A binder for this site on pyridoxal phosphate phosphatase PHOSPHO2, from Rhizoctonia solani, faces loops and helices that mix aromatic rings and prolines with acidic and basic side chains. The chemical problem is to cover nonpolar surface without cutting charged groups off from water or a partner.

Target sequence: MTGTNSLLVVYDFDWSMVDQDTDRYVLEVLSPKLRRKLEDGEGKMEWTDLLAGVMHDLHNEGATRAQIEHALVTLPYHPAMIRAVKALKAANSPKTTFLCLSASNHVYIRTILAHNGLSDLFADIVTNKAEWHGDRLDLKRHIGPDDPPHNCNIGCSPNLCKGSELTSFLARCGETYDRIMYVGDGSNDLCPSIRLSENDVVLCRRDRALERRIKANPGRLKATVKYWEGAWEIEEYFKSLIRS

Starting 63-residue minibinder: MSIYDQIMADLEELMKKIGHGKASHRAKYGGSPNIEEVEELFDEAESDAMIAWNKVSAIKAMA

Predicted complex (target, then binder):
Amino acid sequence: MTGTNSLLVVYDFDWSMVDQDTDRYVLEVLSPKLRRKLEDGEGKMEWTDLLAGVMHDLHNEGATRAQIEHALVTLPYHPAMIRAVKALKAANSPKTTFLCLSASNHVYIRTILAHNGLSDLFADIVTNKAEWHGDRLDLKRHIGPDDPPHNCNIGCSPNLCKGSELTSFLARCGETYDRIMYVGDGSNDLCPSIRLSENDVVLCRRDRALERRIKANPGRLKATVKYWEGAWEIEEYFKSLIRS
Amino acid sequence: MSIYDQIMADLEELMKKIGHGKASHRAKYGGSPNIEEVEELFDEAESDAMIAWNKVSAIKAMA
Repeated sequence: MTGTNSLLVVYDFDWSMVDQDTDRYVLEVLSPKLRRKLEDGEGKMEWTDLLAGVMHDLHNEGATRAQIEHALVTLPYHPAMIRAVKALKAANSPKTTFLCLSASNHVYIRTILAHNGLSDLFADIVTNKAEWHGDRLDLKRHIGPDDPPHNCNIGCSPNLCKGSELTSFLARCGETYDRIMYVGDGSNDLCPSIRLSENDVVLCRRDRALERRIKANPGRLKATVKYWEGAWEIEEYFKSLIRS
Repeated sequence: MSIYDQIMADLEELMKKIGHGKASHRAKYGGSPNIEEVEELFDEAESDAMIAWNKVSAIKAMA
């Protein structure tokens, strides 16, 4: 299939692919004290730097890699979302490419995907850096303080601009998609949503920051906005696109 | 159908019933002063069912 029915589906991870904020959830399960430390530091330093320090603290409290991985594979996600992406990925028409743009990290995302048989779902995962050193998880910003900044003017955090990363992905692949569909929930999903065209779709999770930002900026989006509350709605929609 | 598949199917049906219950409650009582707290409890109940589903899925993978 050479692109007459090609889709790009771009996924935010937290509160989109899964039904939780992975950064906060892992700490809530393993150390509510450190969850509070993370919350107390919010807004006072860069989020990824703050979390990196808290993950070192978690290691110093004796948490193991196995305990962190267990929290990740048992965190809440709806099986309807897993079925939705598997069905669309397996379909011959449309031919679908998946991209993940997330403020989480590579270890969290890859661990959850592997557990669900989805290691090959995404053509690329653009997120913060993560590496195991024994039982300690080391995190670093996607865009560090010594890297060229992304220069976004819509308020994206310094570590990642999802809009710029979407544009970069499209430039790298050299492929034109018939439709781009963006699945997201958060404030940082507005930037990539604004870059979509009239034939594209934003699948905006209800009652979260993205919905509020879209409604506060009427006319900023060219794409159609479809609101969803639960993963079953996404499953129904994705399956309706499949032609046998 | 394995016993794990049966449990997982029941848990998914429970997720659906919790979601339906939340919608039904809002239809009848959406103007009440505690509606936000009630809907948070529905969300937590659904999340707990998702966690249970995920744990049974992990058990199935070990069998």

Every structure and binding effect here is computed rather than measured. Each variant is compared with the baseline, the best design so far.

## Variant 1: E12D

Q: In binder helix 1, E12 rests against target P79 and forms a salt bridge with target R83. How does E12D change binding?

A: It sharply erodes predicted binding, and no reliable binding mode emerges. Aspartate keeps the charge but is one methylene shorter, so reach probably matters. E12 stays.

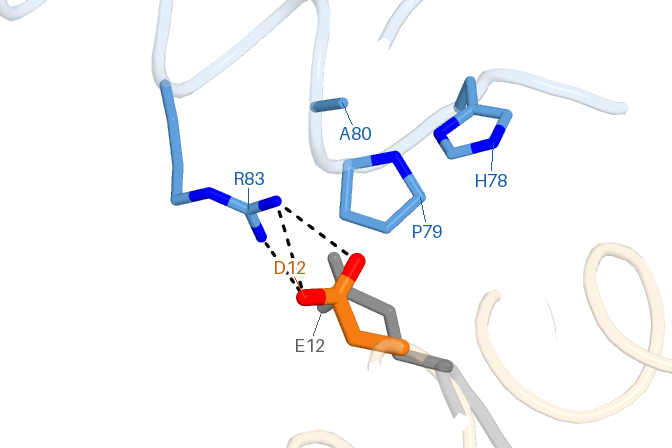
E12D is shown with the old side chain in gray, the new in orange, and target H78, P79, A80 and R83 in blue. In every panel, a dashed line is a polar contact in that particular model; the text counts only contacts that most of the models share.

## Variant 2: E12L

Q: E12L puts a nonpolar side chain in place of the glutamate touching target P79 and R83. Is it harmful or helpful?

A: Very harmful, by prediction, and it is dropped. The binder's placement becomes uncertain. Leucine could cover a proline but cannot pair with arginine, suggesting that packing alone is insufficient.

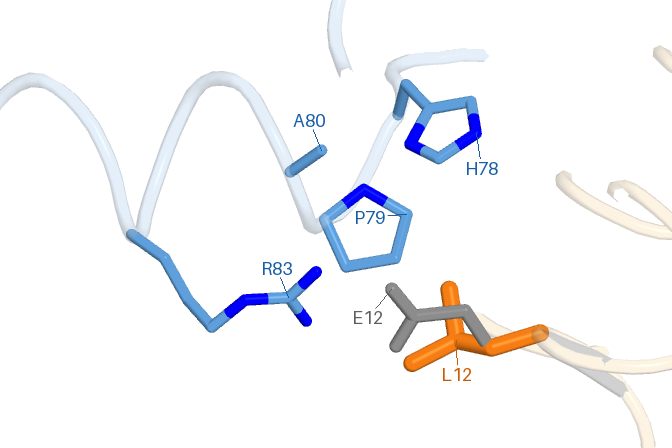
E12L is overlaid on the baseline pose beside target P79 and R83.

## Variant 3: N54W

Q: In binder helix 2, N54 touches target T74 and Y77 and hydrogen-bonds to the target L75 backbone. Is N54W a gain, a loss or neutral?

A: A predicted gain, and it becomes the baseline. W54 hydrogen-bonds to the target Y77 backbone and lies against target Y77 and P79. The binder shifts: its K16 meets target W232 and its R26 meets target D207, while its K55 leaves target T74. The indole likely helps by combining a hydrogen-bond donor with a broad nonpolar face.

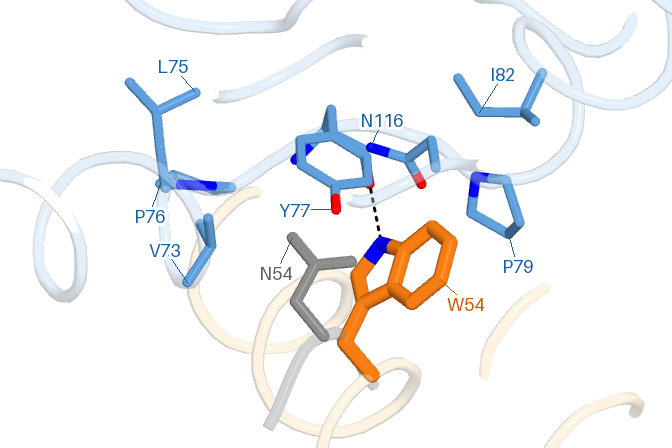
N54W is shown among target L75, P76, Y77, P79 and I82.

## Variant 4: S47V

Q: Binder S47, in helix 2, sits against target P76. Describe the change in predicted affinity from S47V.

A: Predicted affinity falls, so serine stays. Valine touches the same proline, and the contacts alone do not explain the loss. A branched, nonpolar side chain may fit less comfortably here.

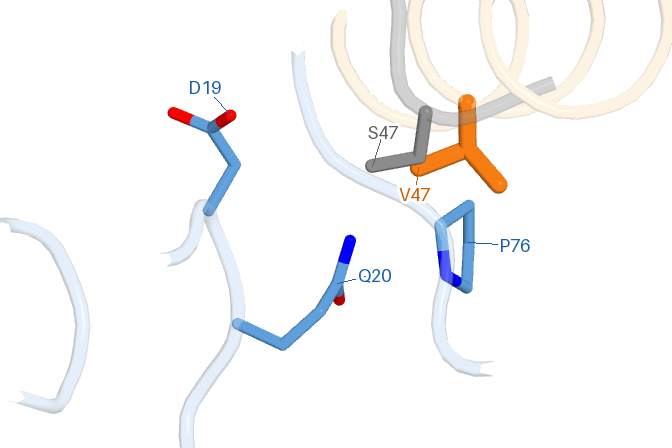
S47V appears with target D19, Q20 and P76.

## Variant 5: G19D

Q: Binder G19, in helix 1, just grazes target E229. What does G19D do to binding?

A: It weakens modelled binding and is not kept. The aspartate contacts target W232 but sits close to the negative charge of target E229. Repulsion plausibly outweighs the added packing.

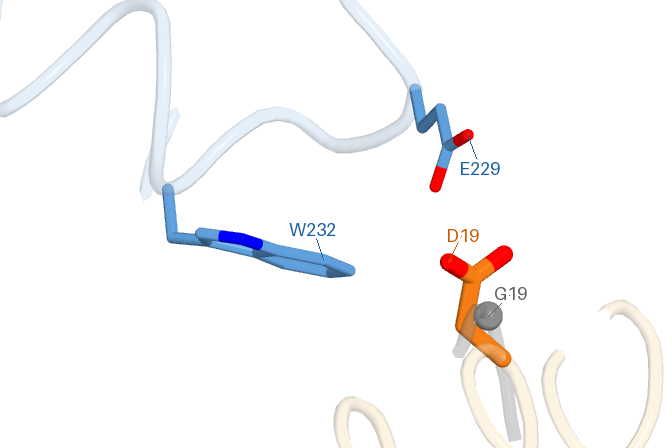
G19D is drawn beside target E229 and W232.

## Variant 6: E12K

Q: E12K reverses the charge of the binder residue touching target P79 and R83. Does it help or harm?

A: It is predicted to do great harm, and E12 remains. No dependable complex results. Lysine would presumably repel the arginine that glutamate attracts.

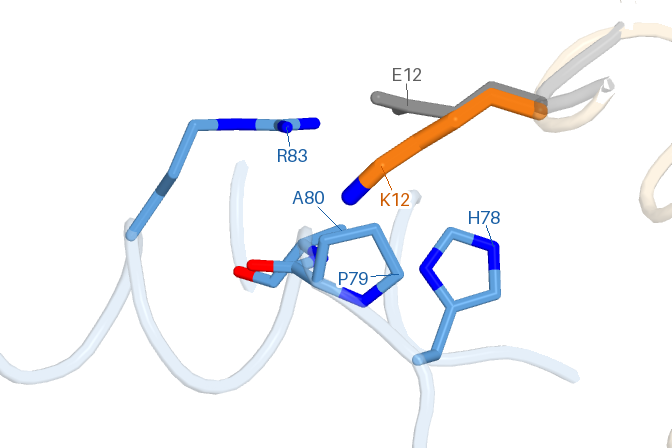
E12K is superimposed on the baseline pose near target P79 and R83.

## Variant 7: M15E

Q: Binder M15, in helix 1, leans on target H78. Label M15E as gain, loss or neutral.

A: A large predicted loss, so M15 stays. The binding geometry is unresolved, but placing a carboxylate where methionine covers a ring probably carries a steep desolvation cost.

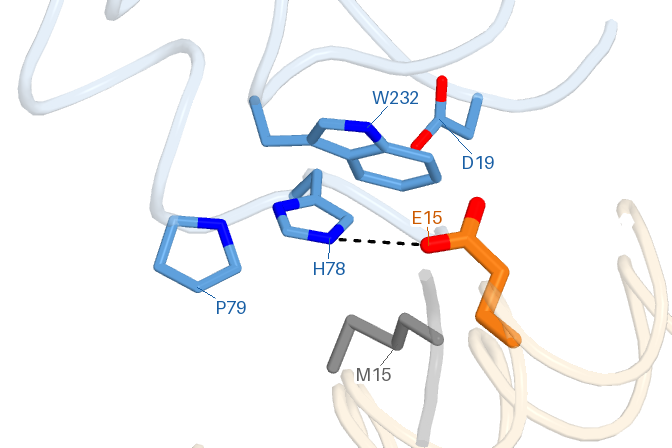
M15E is shown with target D19, H78, P79 and W232.

## Variant 8: M15R

Q: M15R replaces the same methionine, beside target H78, with a long cationic side chain. How does predicted affinity respond?

A: It falls steeply, and the baseline stands. The binder finds no convincing position. With both charges disfavored, this spot seems to need nonpolar character.

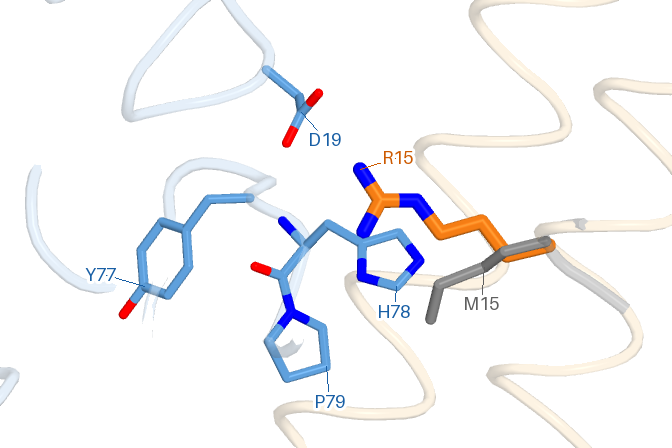
M15R is laid onto the baseline pose near target H78 and P79.

## Variant 9: S47Y

Q: S47Y swaps the binder's small serine against target P76 for an aromatic ring. Explain briefly how binding changes.

A: Predicted binding erodes badly, and serine is retained. No trustworthy arrangement emerges. Together with the milder loss for valine, this suggests that room is limited.

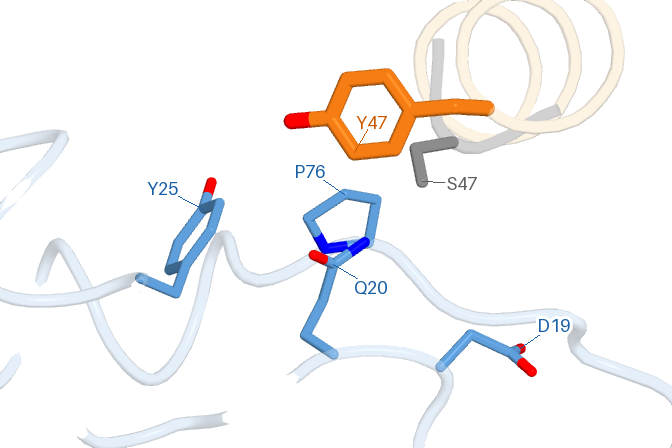
S47Y appears among target D19, Q20, Y25 and P76.

## Variant 10: I51M

Q: Binder I51, in helix 2, contacts target P76. Is I51M harmful or helpful?

A: Neither, going by the prediction, so I51 stays. Methionine gives up the proline and only brushes target T74, which suggests that this position contributes modestly.

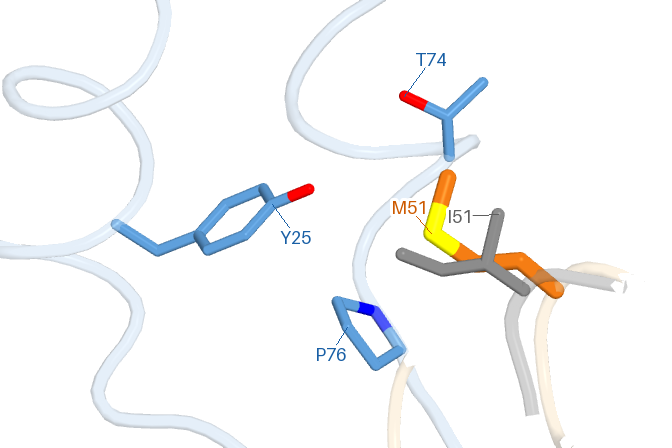
I51M is drawn with target Y25, T74 and P76.

## Variant 11: W54V

Q: Binder W54 hydrogen-bonds to the target Y77 backbone and covers target Y77 and P79. Is W54V a gain, a loss or neutral?

A: A large computed loss, and tryptophan is kept. Valine touches target T74 and Y77 without the hydrogen bond. The binder moves, bringing its W53 onto target Y77, while its K16, R26 and S47 lose target W232, D207 and P76, respectively. Tryptophan apparently helps set the orientation of both helices.

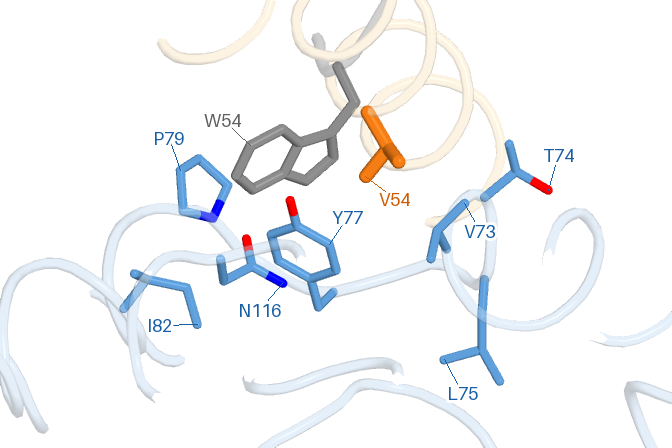
W54V is shown beside target T74, Y77, P79 and I82.

## Variant 12: E46F

Q: Binder E46, in helix 2, makes only glancing contact with target H78 and W232. What happens to predicted affinity with E46F?

A: It drops sharply, so E46 stays. The complex is too uncertain to reveal a cause, though a rigid ring may crowd the interface.

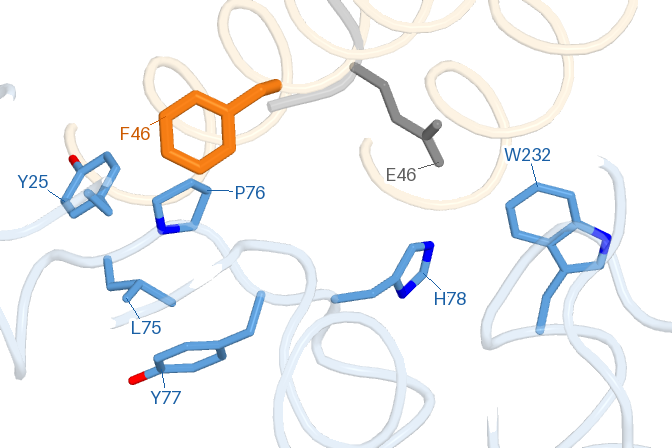
E46F is overlaid on the baseline pose near target P76, H78 and W232.

## Variant 13: M50I

Q: Binder M50, in helix 2, nestles among target D19, P76, Y77 and H78. How does M50I alter binding?

A: It boosts predicted binding and joins N54W in the baseline. Isoleucine keeps the same partners. Elsewhere, binder W54 loses target P79, and binder E39 and E46 approach the like charges of target D207 and D19, respectively. These changes do not explain the gain; perhaps the less flexible isoleucine pays a smaller entropy cost on binding.

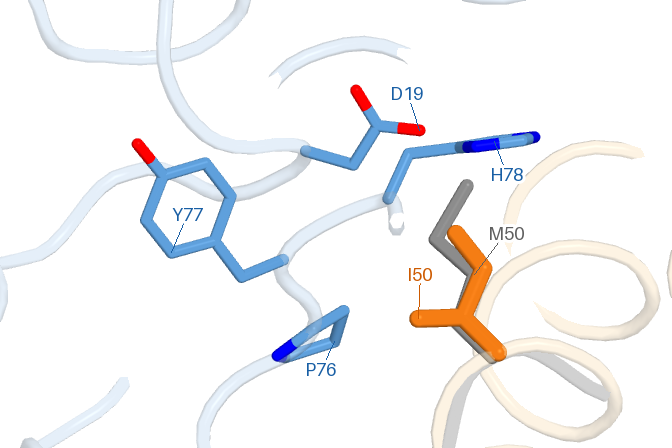
M50I is shown against target D19, P76, Y77 and H78.

## Variant 14: K16V

Q: Binder K16, in helix 1, lies against target W232. Is K16V helpful or harmful?

A: Harmful, by prediction, and it is set aside. Valine still touches that tryptophan, so the cause is unclear. Lysine's longer chain and positive charge may suit an aromatic face better.

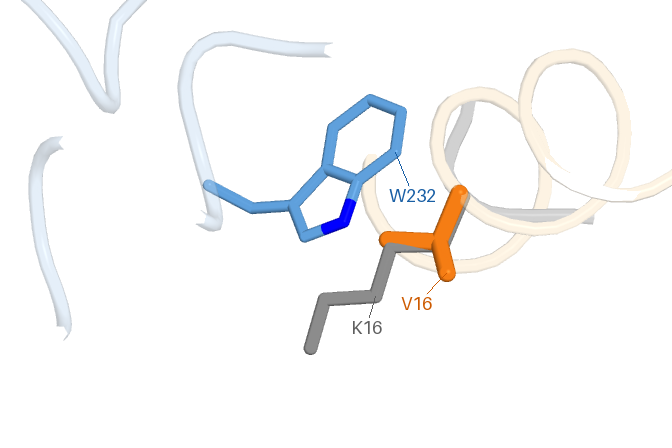
K16V is drawn next to target W232.

## Variant 15: M15A

Q: M15A trims the binder methionine touching target H78 to a methyl group. Gain, loss or neutral?

A: A large predicted loss, and M15 remains. The binder cannot be placed reliably. Alanine adds no charge, so the position probably needs bulk as well as nonpolar character.

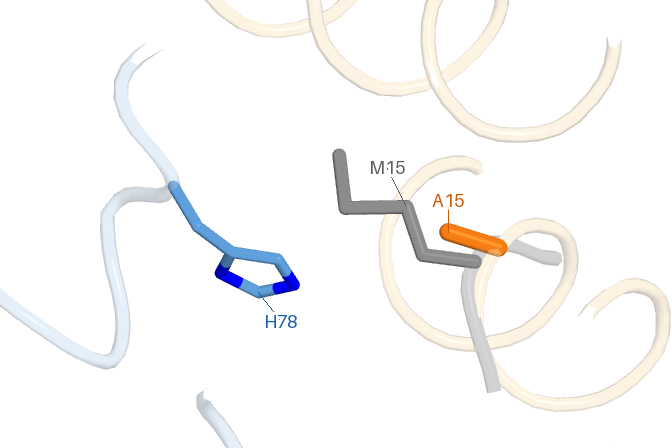
M15A is superimposed on the baseline pose beside target H78.

## Variant 16: K16G

Q: K16G removes the binder side chain resting on target W232. Describe the effect on predicted affinity.

A: It falls heavily, and lysine stays. No well-defined complex forms in the model. Glycine offers even less packing surface than valine and may also loosen the helix.

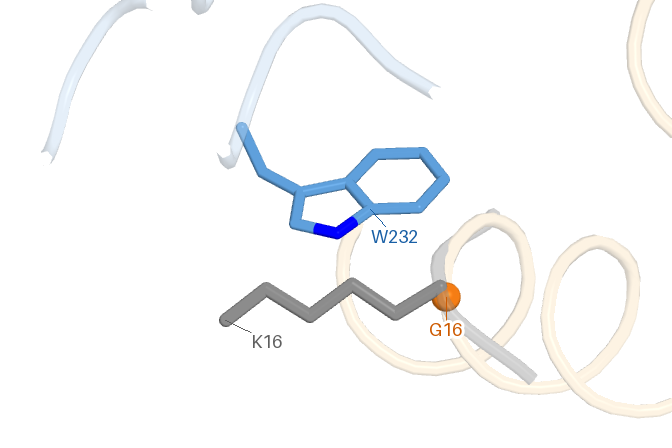
K16G is laid onto the baseline pose next to target W232.

## Variant 17: E12D

Q: With N54W and M50I in place, binder E12 still contacts target P79 and R83. How does E12D change binding in this setting?

A: It erodes predicted binding, though less drastically than before, and glutamate is kept. D12 holds the salt bridge but loses the proline. Binder M15 picks up target P79, binder I50 loses target D19, and binder E39 moves away from target D207. Glutamate's extra methylene likely lets it pack and pair at once.

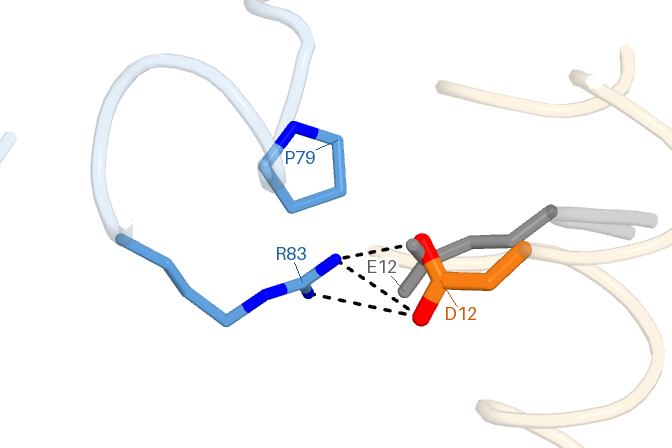
E12D is shown with target P79 and R83.

## Variant 18: E39N

Q: Binder E39, in helix 2, lies near target D207, another acid. Is E39N harmful or helpful?

A: Very helpful, according to the prediction, and it is carried forward. Neutral N39 settles against target D207, and binder K22 gains packing and a salt bridge with that aspartate. Removing repulsion probably allows this, apparently outweighing the approach of binder R26 to the positive target R206.

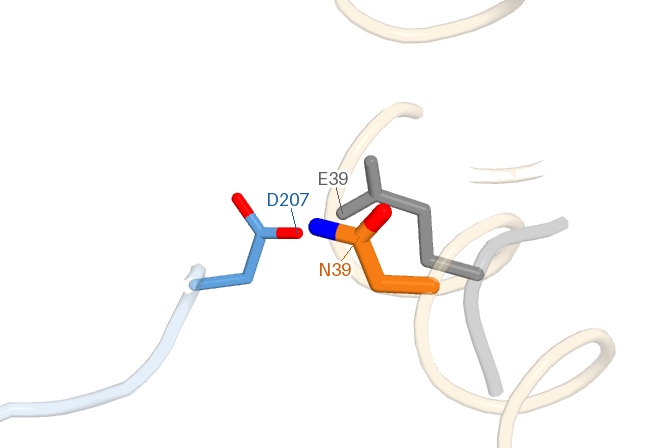
E39N is drawn beside target D207.

## What this target wants

The best design combines N54W, M50I and E39N. It is predicted to bind far better than the start, with a confidently modelled interface.

Final sequence: MSIYDQIMADLEELMKKIGHGKASHRAKYGGSPNIEEVNELFDEAESDAIIAWWKVSAIKAMA

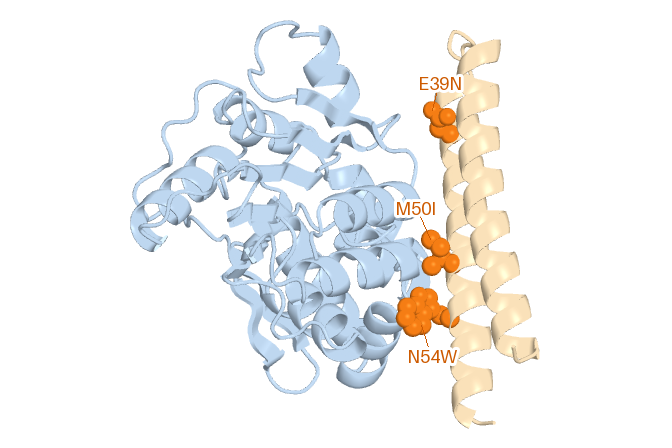
The final complex shows the target in pale blue and the binder in pale orange, with the E39N, M50I and N54W side chains as orange spheres.

The predictions favor nonpolar coverage of the target stretch from P76 to P79. On the binder, that means methionine at 15, isoleucine at 50 and tryptophan at 54, which in the final model hydrogen-bonds to the target Y77 backbone and touches target I82. Binder position 47 does best with small serine, while 51 accepts isoleucine or methionine.

Around this core, they favor glutamate at binder position 12 for target P79 and R83, lysine at 16 for target W232, and neutral asparagine at 39 beside target D207, which pairs with binder K22 and R26. Binder W53 also covers target P79 and binder D43 pairs with target R208, though no variant tests K22, R26, D43 or W53.

The predictions argue against shortening binder residues 12, 15 or 16, removing the acid at 12, putting charge at 15, adding bulk at 46 or 47, shrinking 54, and placing acids next to target D207 or E229.